**Scientist:** The target is a monooxygenase from Paracoccaceae: MNSPHFAGVLAKPVKAFVYAEMQVSVPFENAPWRDRNPVLKTQPGLLAKTWLSGLRTNTLGGFYAFDSVETAWAYALDVVPKTAIAVQAAPYTRVFNASQSEEANRYSNSPYFD

The starting antibody Fv, numbered sequentially along each chain, is: VH: QVQLQESGPGLVKPSETLSLTCTVSGGSVSSRLYFWGWIRQPPGKGLEWIGSIVYRLPPDYNPSLKSRVTISVDTSKNQFSLKMNSMTAADTAVYYCARQQFLVQEGGEFRYYNIFAYWGQGTLVTVSS VL: QSALTQPPSVSGAPGQRVAISCTGSSANIGGGNSFHWYQQLPRTAPKLLIYGGSNRPSGVPDRFSGSQSGTSASLVITGLQPEDEADYFCQSYDIYTFISVFGTGTKVTVL

Structure prediction before any mutation:
Amino acid sequence: MNSPHFAGVLAKPVKAFVYAEMQVSVPFENAPWRDRNPVLKTQPGLLAKTWLSGLRTNTLGGFYAFDSVETAWAYALDVVPKTAIAVQAAPYTRVFNASQSEEANRYSNSPYFD
Amino acid sequence: QVQLQESGPGLVKPSETLSLTCTVSGGSVSSRLYFWGWIRQPPGKGLEWIGSIVYRLPPDYNPSLKSRVTISVDTSKNQFSLKMNSMTAADTAVYYCARQQFLVQEGGEFRYYNIFAYWGQGTLVTVSS
Amino acid sequence: QSALTQPPSVSGAPGQRVAISCTGSSANIGGGNSFHWYQQLPRTAPKLLIYGGSNRPSGVPDRFSGSQSGTSASLVITGLQPEDEADYFCQSYDIYTFISVFGTGTKVTVL
Repeated sequence: MNSPHFAGVLAKPVKAFVYAEMQVSVPFENAPWRDRNPVLKTQPGLLAKTWLSGLRTNTLGGFYAFDSVETAWAYALDVVPKTAIAVQAAPYTRVFNASQSEEANRYSNSPYFD
Repeated sequence: QVQLQESGPGLVKPSETLSLTCTVSGGSVSSRLYFWGWIRQPPGKGLEWIGSIVYRLPPDYNPSLKSRVTISVDTSKNQFSLKMNSMTAADTAVYYCARQQFLVQEGGEFRYYNIFAYWGQGTLVTVSS
Repeated sequence: QSALTQPPSVSGAPGQRVAISCTGSSANIGGGNSFHWYQQLPRTAPKLLIYGGSNRPSGVPDRFSGSQSGTSASLVITGLQPEDEADYFCQSYDIYTFISVFGTGTKVTVL
């Protein structure tokens, strides 16, 4: 299979996830994704971000796939707090192992484990 | 009202390390509402951001200077400091410390700003043998 | 590239209009970053003049105005006065990389 779609879903196996949200009242049509996404391409270890807009929670955030536990923690501990200060919002962050859940996620057709 | 004061040597020999300190009064360096920055201005030239720090998080540095710059905070003296290794004549400049302030503008797309709201008076550092 | 591009100098007679451009690249500035302007009078530290492209802090005369589009910004001084003779710097900040970039500076001369 030489389709760019199949080869380009993730550049490397996912090893960790980060969930991060900011407590902000920003409808998604006003979210700064056009400015943020090019910068995310330079984030060490980041394989993909899924943008999330909270329903009735006044939250804007993302689900991030990383190529290592180390790069996931660096993002969660160093980047997320600075961003929260810059946007003047309370953050909520969790870091998850992806390797241990691989079989379960393949069974459930998670796109992160193609 | 916050005030910032630079201190350190006015003369540094080539290849040596510059060490400057900014003393903050009327505010706290441990306030995580602000970034604390260093900016320099070579004589007759423009401003160059060196780096910034917020308490207990890793500093951010100008990529062109990153390999030789260290910024740190000393909460016991209410100061933040700059060290710059391997000084050359090209590093001769007025060095400023400043407090960065974040602002949010709502309406349509949300806009997040960062401005240098308060500056020290600046200190001239000359690199000469 | 670590600096925003500005003309080195502009000049005008008292009462006239001058404009100062500030241009970045996509590497320096994301499309949604805002431009800020500082006035530096001789032998003083810079002072904030315009923020967020067009907002004036309290105490800044309304003859100073700003605008921005894409990776470019403009500062306009109308009704130019002798005390406006200074260096002017633009600045941008990337809230995702936490990098600040200043412009090369523009000397305004009042003739």

All structures and binding effects here are computed predictions, not experimental findings.

How would you characterise the binding outcome of heavy E109->Q?

**Colleague:** Impaired binding is predicted. Heavy E109, in CDR-H3, sits near the target's similarly charged D35. An amide should ease that repulsion, yet the variant has no reliable pose, so contacts cannot explain the loss. The starting design stays.

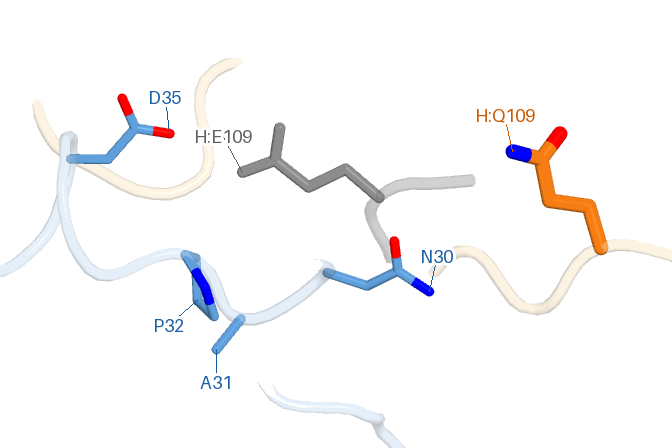
Heavy E109->Q overlaid on the earlier pose near target N30, P32 and D35, with the old side chain gray, the new orange and target residues blue. Throughout, dashed lines are the polar contacts of just the one model drawn; a bond that most other predictions lack is treated as absent in the text.

**Scientist:** Claim: the heavy P58->S variant binds better than the best design so far. Agree or disagree?

**Colleague:** Agree, it is predicted to bind better. In CDR-H2, proline rests against target D78 and has a backbone hydrogen bond with K82. Serine brings a hydroxyl and a free backbone NH, and hydrogen-bonds to both residues through side chain and backbone. That probably suits this charged stretch of helix. Heavy S58 is carried forward.

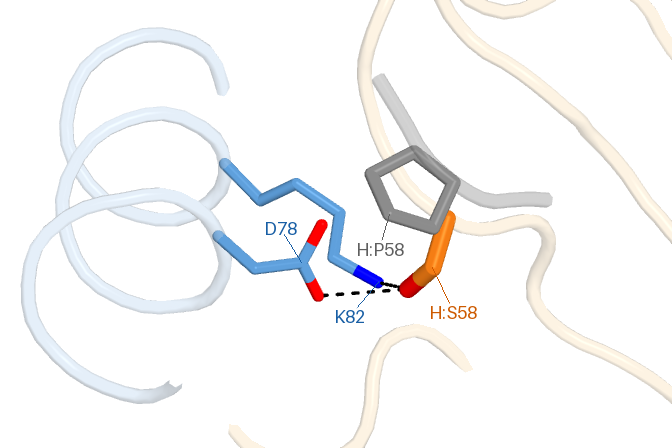
Heavy P58->S beside target D78 and K82.

**Scientist:** Is it true that light Y96->K with light F98->V would leave binding unaffected?

**Colleague:** No, predicted binding drops sharply. In CDR-L3, Y96 lies against target P32, D35, R36 and V39, while F98 meets K82 and T83. The variant cannot be placed reliably. Losing both rings may strip away too much packing, but neither replacement can be blamed alone. Both are discarded.

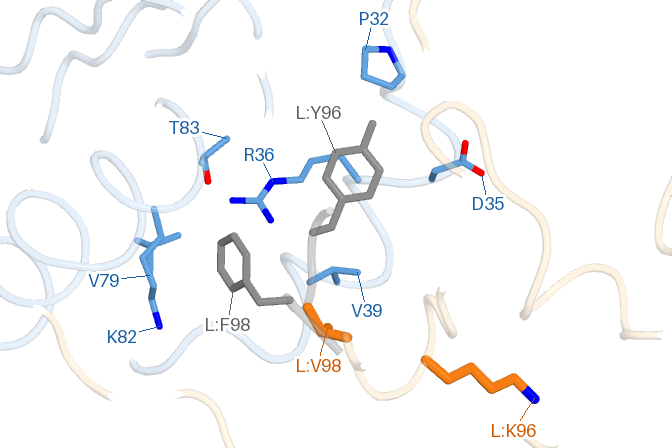
Light Y96->K and F98->V overlaid on the earlier pose near target R36, V39, K82 and T83.

**Scientist:** Characterise the outcome of heavy R32->S, F35->I and P59->Y together.

**Colleague:** Greatly impaired binding, by prediction. Heavy F35, in CDR-H1, presses against target K82 and I85, whereas heavy R32 only grazes P81 and I85, and heavy P59 grazes K82. The lost ring is a plausible cause, though nothing isolates it and the new pose is uncertain. None is kept.

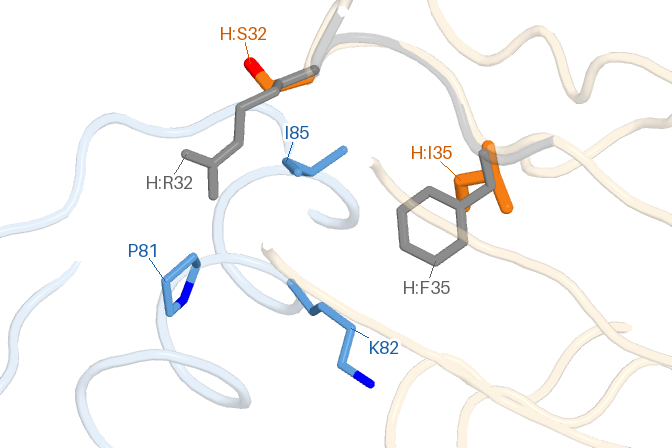
Heavy F35->I and R32->S overlaid on the earlier pose near target P81, K82 and I85.

**Scientist:** Suppose I claim that light G32->V beats the best design so far. Do you agree?

**Colleague:** I disagree; modelled binding is about equal. This CDR-L1 glycine only brushes target D35, and valine finds no lasting contact. Elsewhere, heavy Y113 gains contacts as heavy F102 and V104 lose some, perhaps an even trade. Glycine stays.

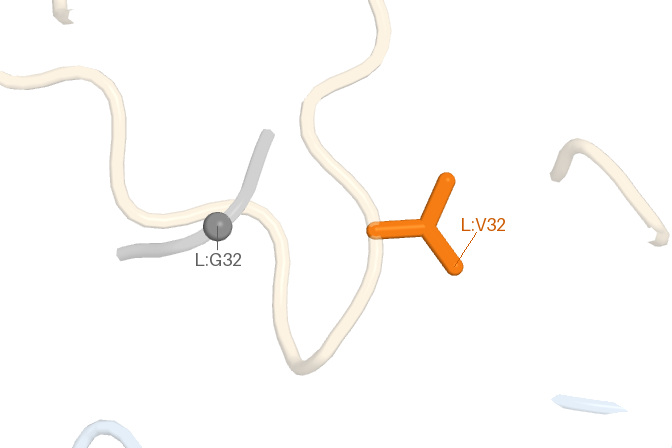
Light G32->V, with the old binder overlaid on the new pose and no target residue close enough to draw.

**Scientist:** Would light Y96->N leave binding unaffected?

**Colleague:** Yes, essentially unaffected in the prediction. Asparagine gives up target P32 and D35 but keeps the packing against R36 and V39 and the backbone hydrogen bond to R36. This suggests that a ring is dispensable if those contacts survive. Tyrosine is retained.

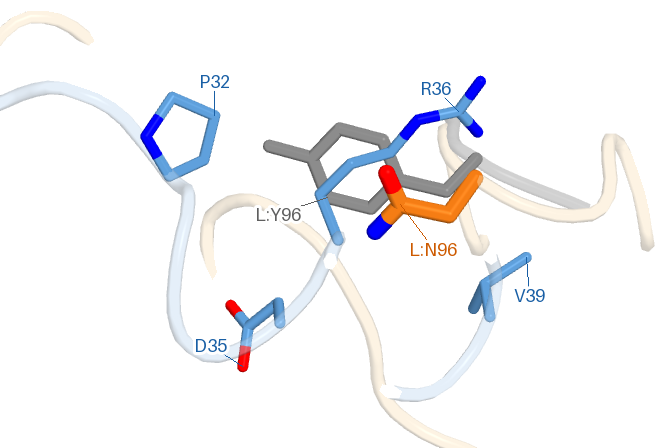
Light Y96->N beside target P32, D35, R36 and V39.

**Scientist:** What is the binding outcome of light Y93->F with light Y96->F?

**Colleague:** Improved binding is expected. Light Y93 has no stable contact, whereas F93 reaches target A86. Light F96 still covers P32, D35, R36 and V39, though the backbone hydrogen bond goes, as does some packing by heavy F35 and F102. Rings without hydroxyls may settle better against nonpolar atoms here, but the credit belongs to the pair. Both are kept.

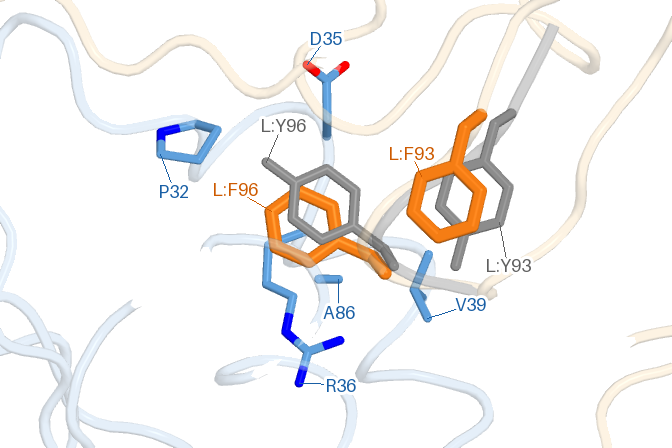
Light Y93->F and Y96->F with target P32, D35, R36, V39 and A86.

**Scientist:** Claim: heavy N114->Y improves on the best design so far. Agree or disagree?

**Colleague:** Disagree; it is predicted to bind worse. The CDR-H3 asparagine just skims target A86. Tyrosine packs against I85 and A86 and hydrogen-bonds to Q88 and the I85 backbone, but heavy F35 loses its hold on I85. The new ring may displace a more valuable contact. Asparagine stays.

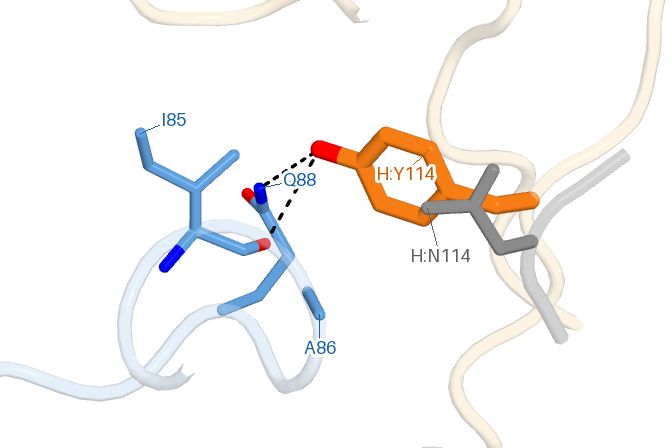
Heavy N114->Y beside target I85, A86 and Q88.

**Scientist:** Is it true that heavy S58->R with light G31->N would make no difference?

**Colleague:** No, computed binding falls. Arginine keeps the backbone hydrogen bonds to target D78 and K82, but exchanges serine's side-chain bonds for packing against D78. Light N31 leans on target D35 where glycine had a backbone hydrogen bond, and light F93 leaves A86. Lost hydrogen bonding at either site could be responsible. Neither replacement is kept.

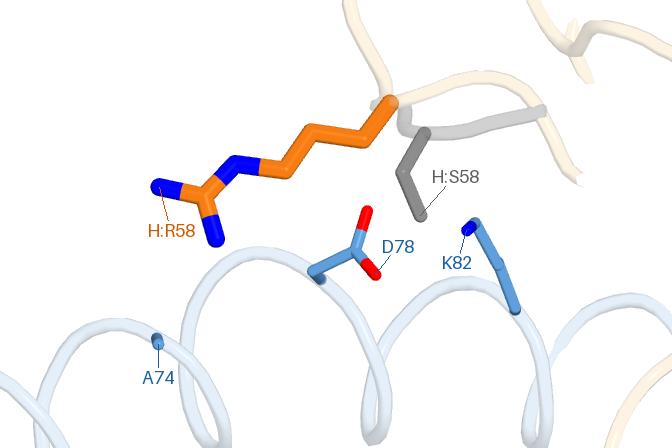
Heavy S58->R beside target A74, D78 and K82.

**Scientist:** How would you characterise light F96->V?

**Colleague:** Severely impaired binding is predicted. Phenylalanine spans target P32, D35, R36 and V39, while valine reaches only V39. Light F93 and T97 also lose contacts, and gains elsewhere, including a salt bridge from heavy R111 to target D35, do not compensate. Since asparagine is tolerated in the earlier variant, the trouble may be valine's branched shape and lost contact with R36, more than size alone. Phenylalanine stays.

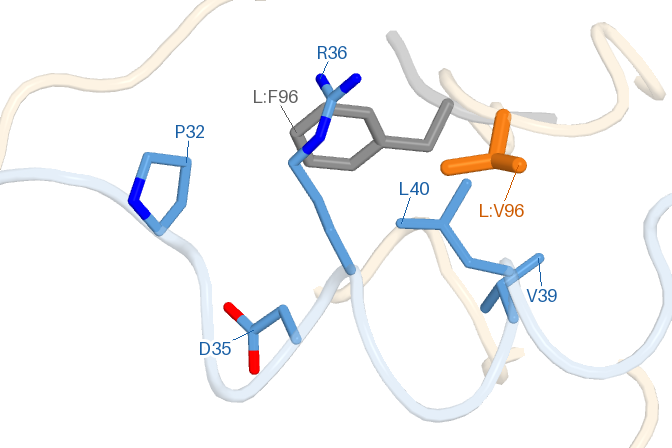
Light F96->V with target P32, D35, R36, V39 and L40.

**Scientist:** Agree or disagree: the heavy R32->M variant is a better binder than the best design so far?

**Colleague:** Disagree; predicted binding is about the same. Arginine grazes target P81 and I85, and methionine grazes only I85, while heavy F35 regains K82. The charge at this peripheral position seems to matter little. Arginine remains.

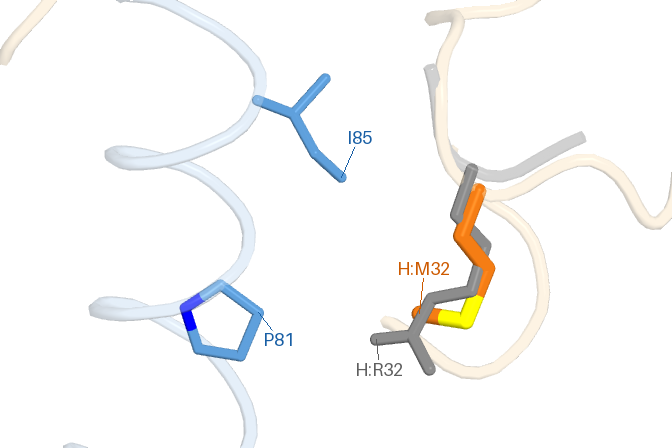
Heavy R32->M near target P81 and I85.

**Scientist:** Would binding be unaffected by heavy L33->N together with heavy V54->A?

**Colleague:** No, it is expected to rise. In CDR-H1, N33 packs against target Q88, where leucine had a backbone hydrogen bond. In CDR-H2, alanine gives up most of valine's contact with target I85, and heavy F35 gains packing against K82. A smaller side chain might let the helix settle differently, but the contacts do not clearly explain the gain. Both go forward.

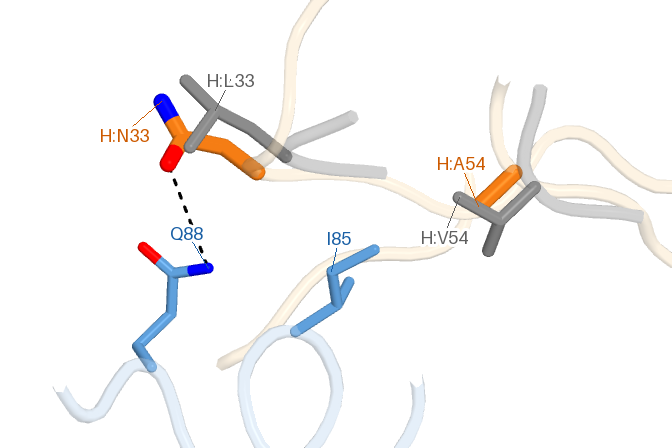
Heavy L33->N and V54->A beside target I85 and Q88.

**Scientist:** Characterise the outcome of heavy R32->Q, Y113->T and N114->G.

**Colleague:** Improved binding, as modelled. Glutamine, like arginine, only brushes target I85 and Q88. Neither residue at heavy 113 holds a contact, and glycine gives up the hydrogen bond that N114 now makes to the target's A86 backbone. Elsewhere, heavy F102 gains I85 and A86 and heavy Q105 gains V87, while heavy F35 loses A86 and heavy Y112 loses V87. Smaller residues may let CDR-H3 repack, though their separate roles are unknown. All three are kept.

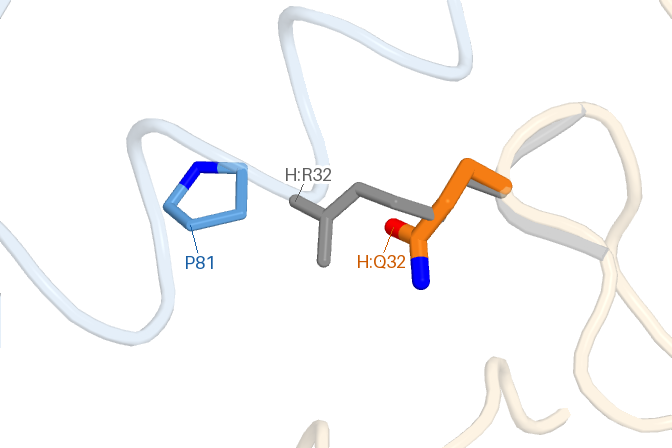
Heavy R32->Q near target P81.

**Scientist:** Claim: heavy E109->L with light F98->E binds better than the best design so far. Your view?

**Colleague:** I disagree; it is predicted to bind far worse. Heavy 109 hardly reaches target V26 either way. Light E98 keeps contact with target K82 but loses T83, the pose moves, and heavy F35 and F102 lose packing. A carboxylate may be costly to bury where the ring sat, even beside a lysine, though that replacement is not isolated. Both are dropped.

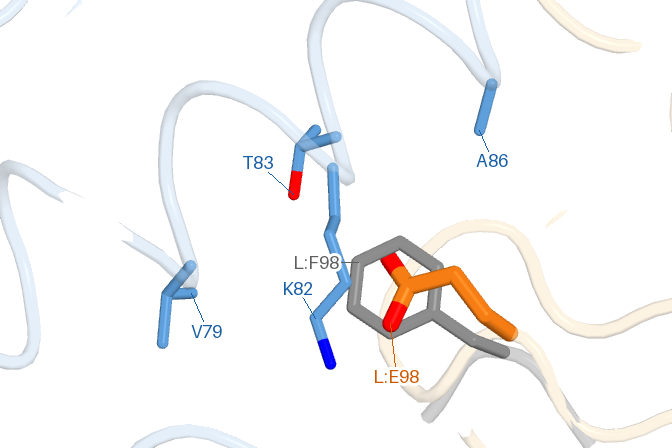
Light F98->E with target V79, K82, T83 and A86.

**Scientist:** Is it true that heavy L57->N would leave binding as it is?

**Colleague:** No, predicted binding falls steeply. This CDR-H2 leucine lies against target P81 and K82, and the variant yields no dependable pose. A polar amide is probably a poor partner for the proline ring and the lysine's hydrocarbon stem. Leucine stays.

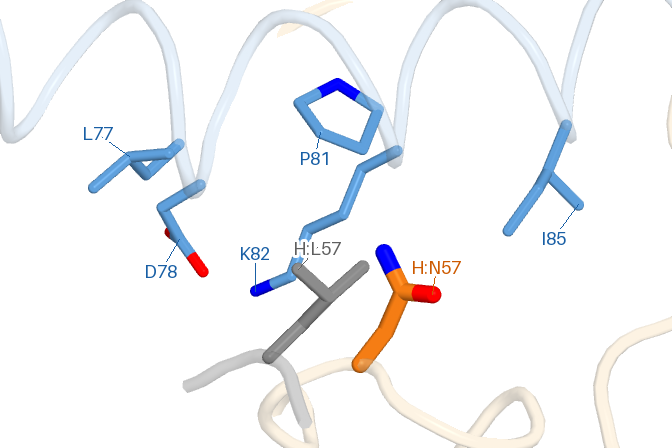
Heavy L57->N overlaid on the earlier pose near target D78, P81, K82 and I85.

**Scientist:** Which design is best overall?

**Colleague:** The one carrying heavy R32->Q, L33->N, V54->A, P58->S, Y113->T and N114->G, with light Y93->F and Y96->F. Its interface is confidently modelled, and it is predicted to bind far better than the start. Its sequence is: VH: QVQLQESGPGLVKPSETLSLTCTVSGGSVSSQNYFWGWIRQPPGKGLEWIGSIAYRLSPDYNPSLKSRVTISVDTSKNQFSLKMNSMTAADTAVYYCARQQFLVQEGGEFRYTGIFAYWGQGTLVTVSS VL: QSALTQPPSVSGAPGQRVAISCTGSSANIGGGNSFHWYQQLPRTAPKLLIYGGSNRPSGVPDRFSGSQSGTSASLVITGLQPEDEADYFCQSFDIFTFISVFGTGTKVTVL

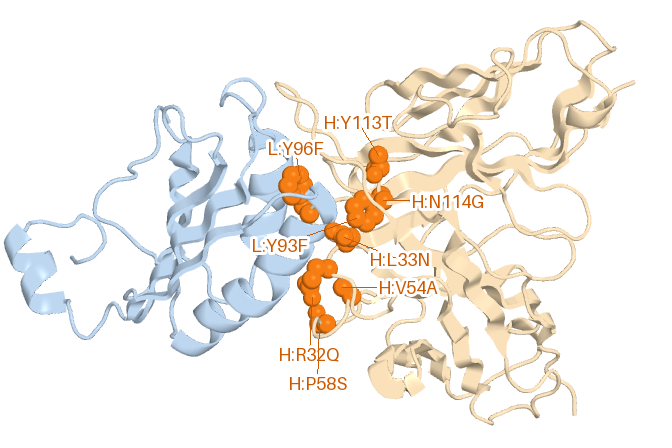
The whole final complex, with the target pale blue, the binder pale orange and side chains that differ from the start as orange spheres.

**Scientist:** What does this target want from a binder?

**Colleague:** The predictions favor nonpolar packing along the target helix from P81 to V87: leucine at heavy 57, and phenylalanines at heavy 35 and 102 and light 93 and 98. Target D78 and K82 also take polar partners, with a small hydrogen-bonding serine at heavy 58 and a salt bridge from heavy D60 to K82. At light 96, they favor a side chain that reaches both target R36 and V39, as phenylalanine does. Heavy F110 and light I95 add packing around target V87, though their roles, like those of heavy D60 and F102, rest on modelled contacts alone.

Small residues at heavy 54, 113 and 114 are favored within the combinations tried. The predictions argue against asparagine at heavy 57, glutamine at heavy 109, tyrosine at heavy 114 and valine at light 96. Less certainly, since those replacements come with others, they also argue against giving up the ring at heavy 35 or light 98.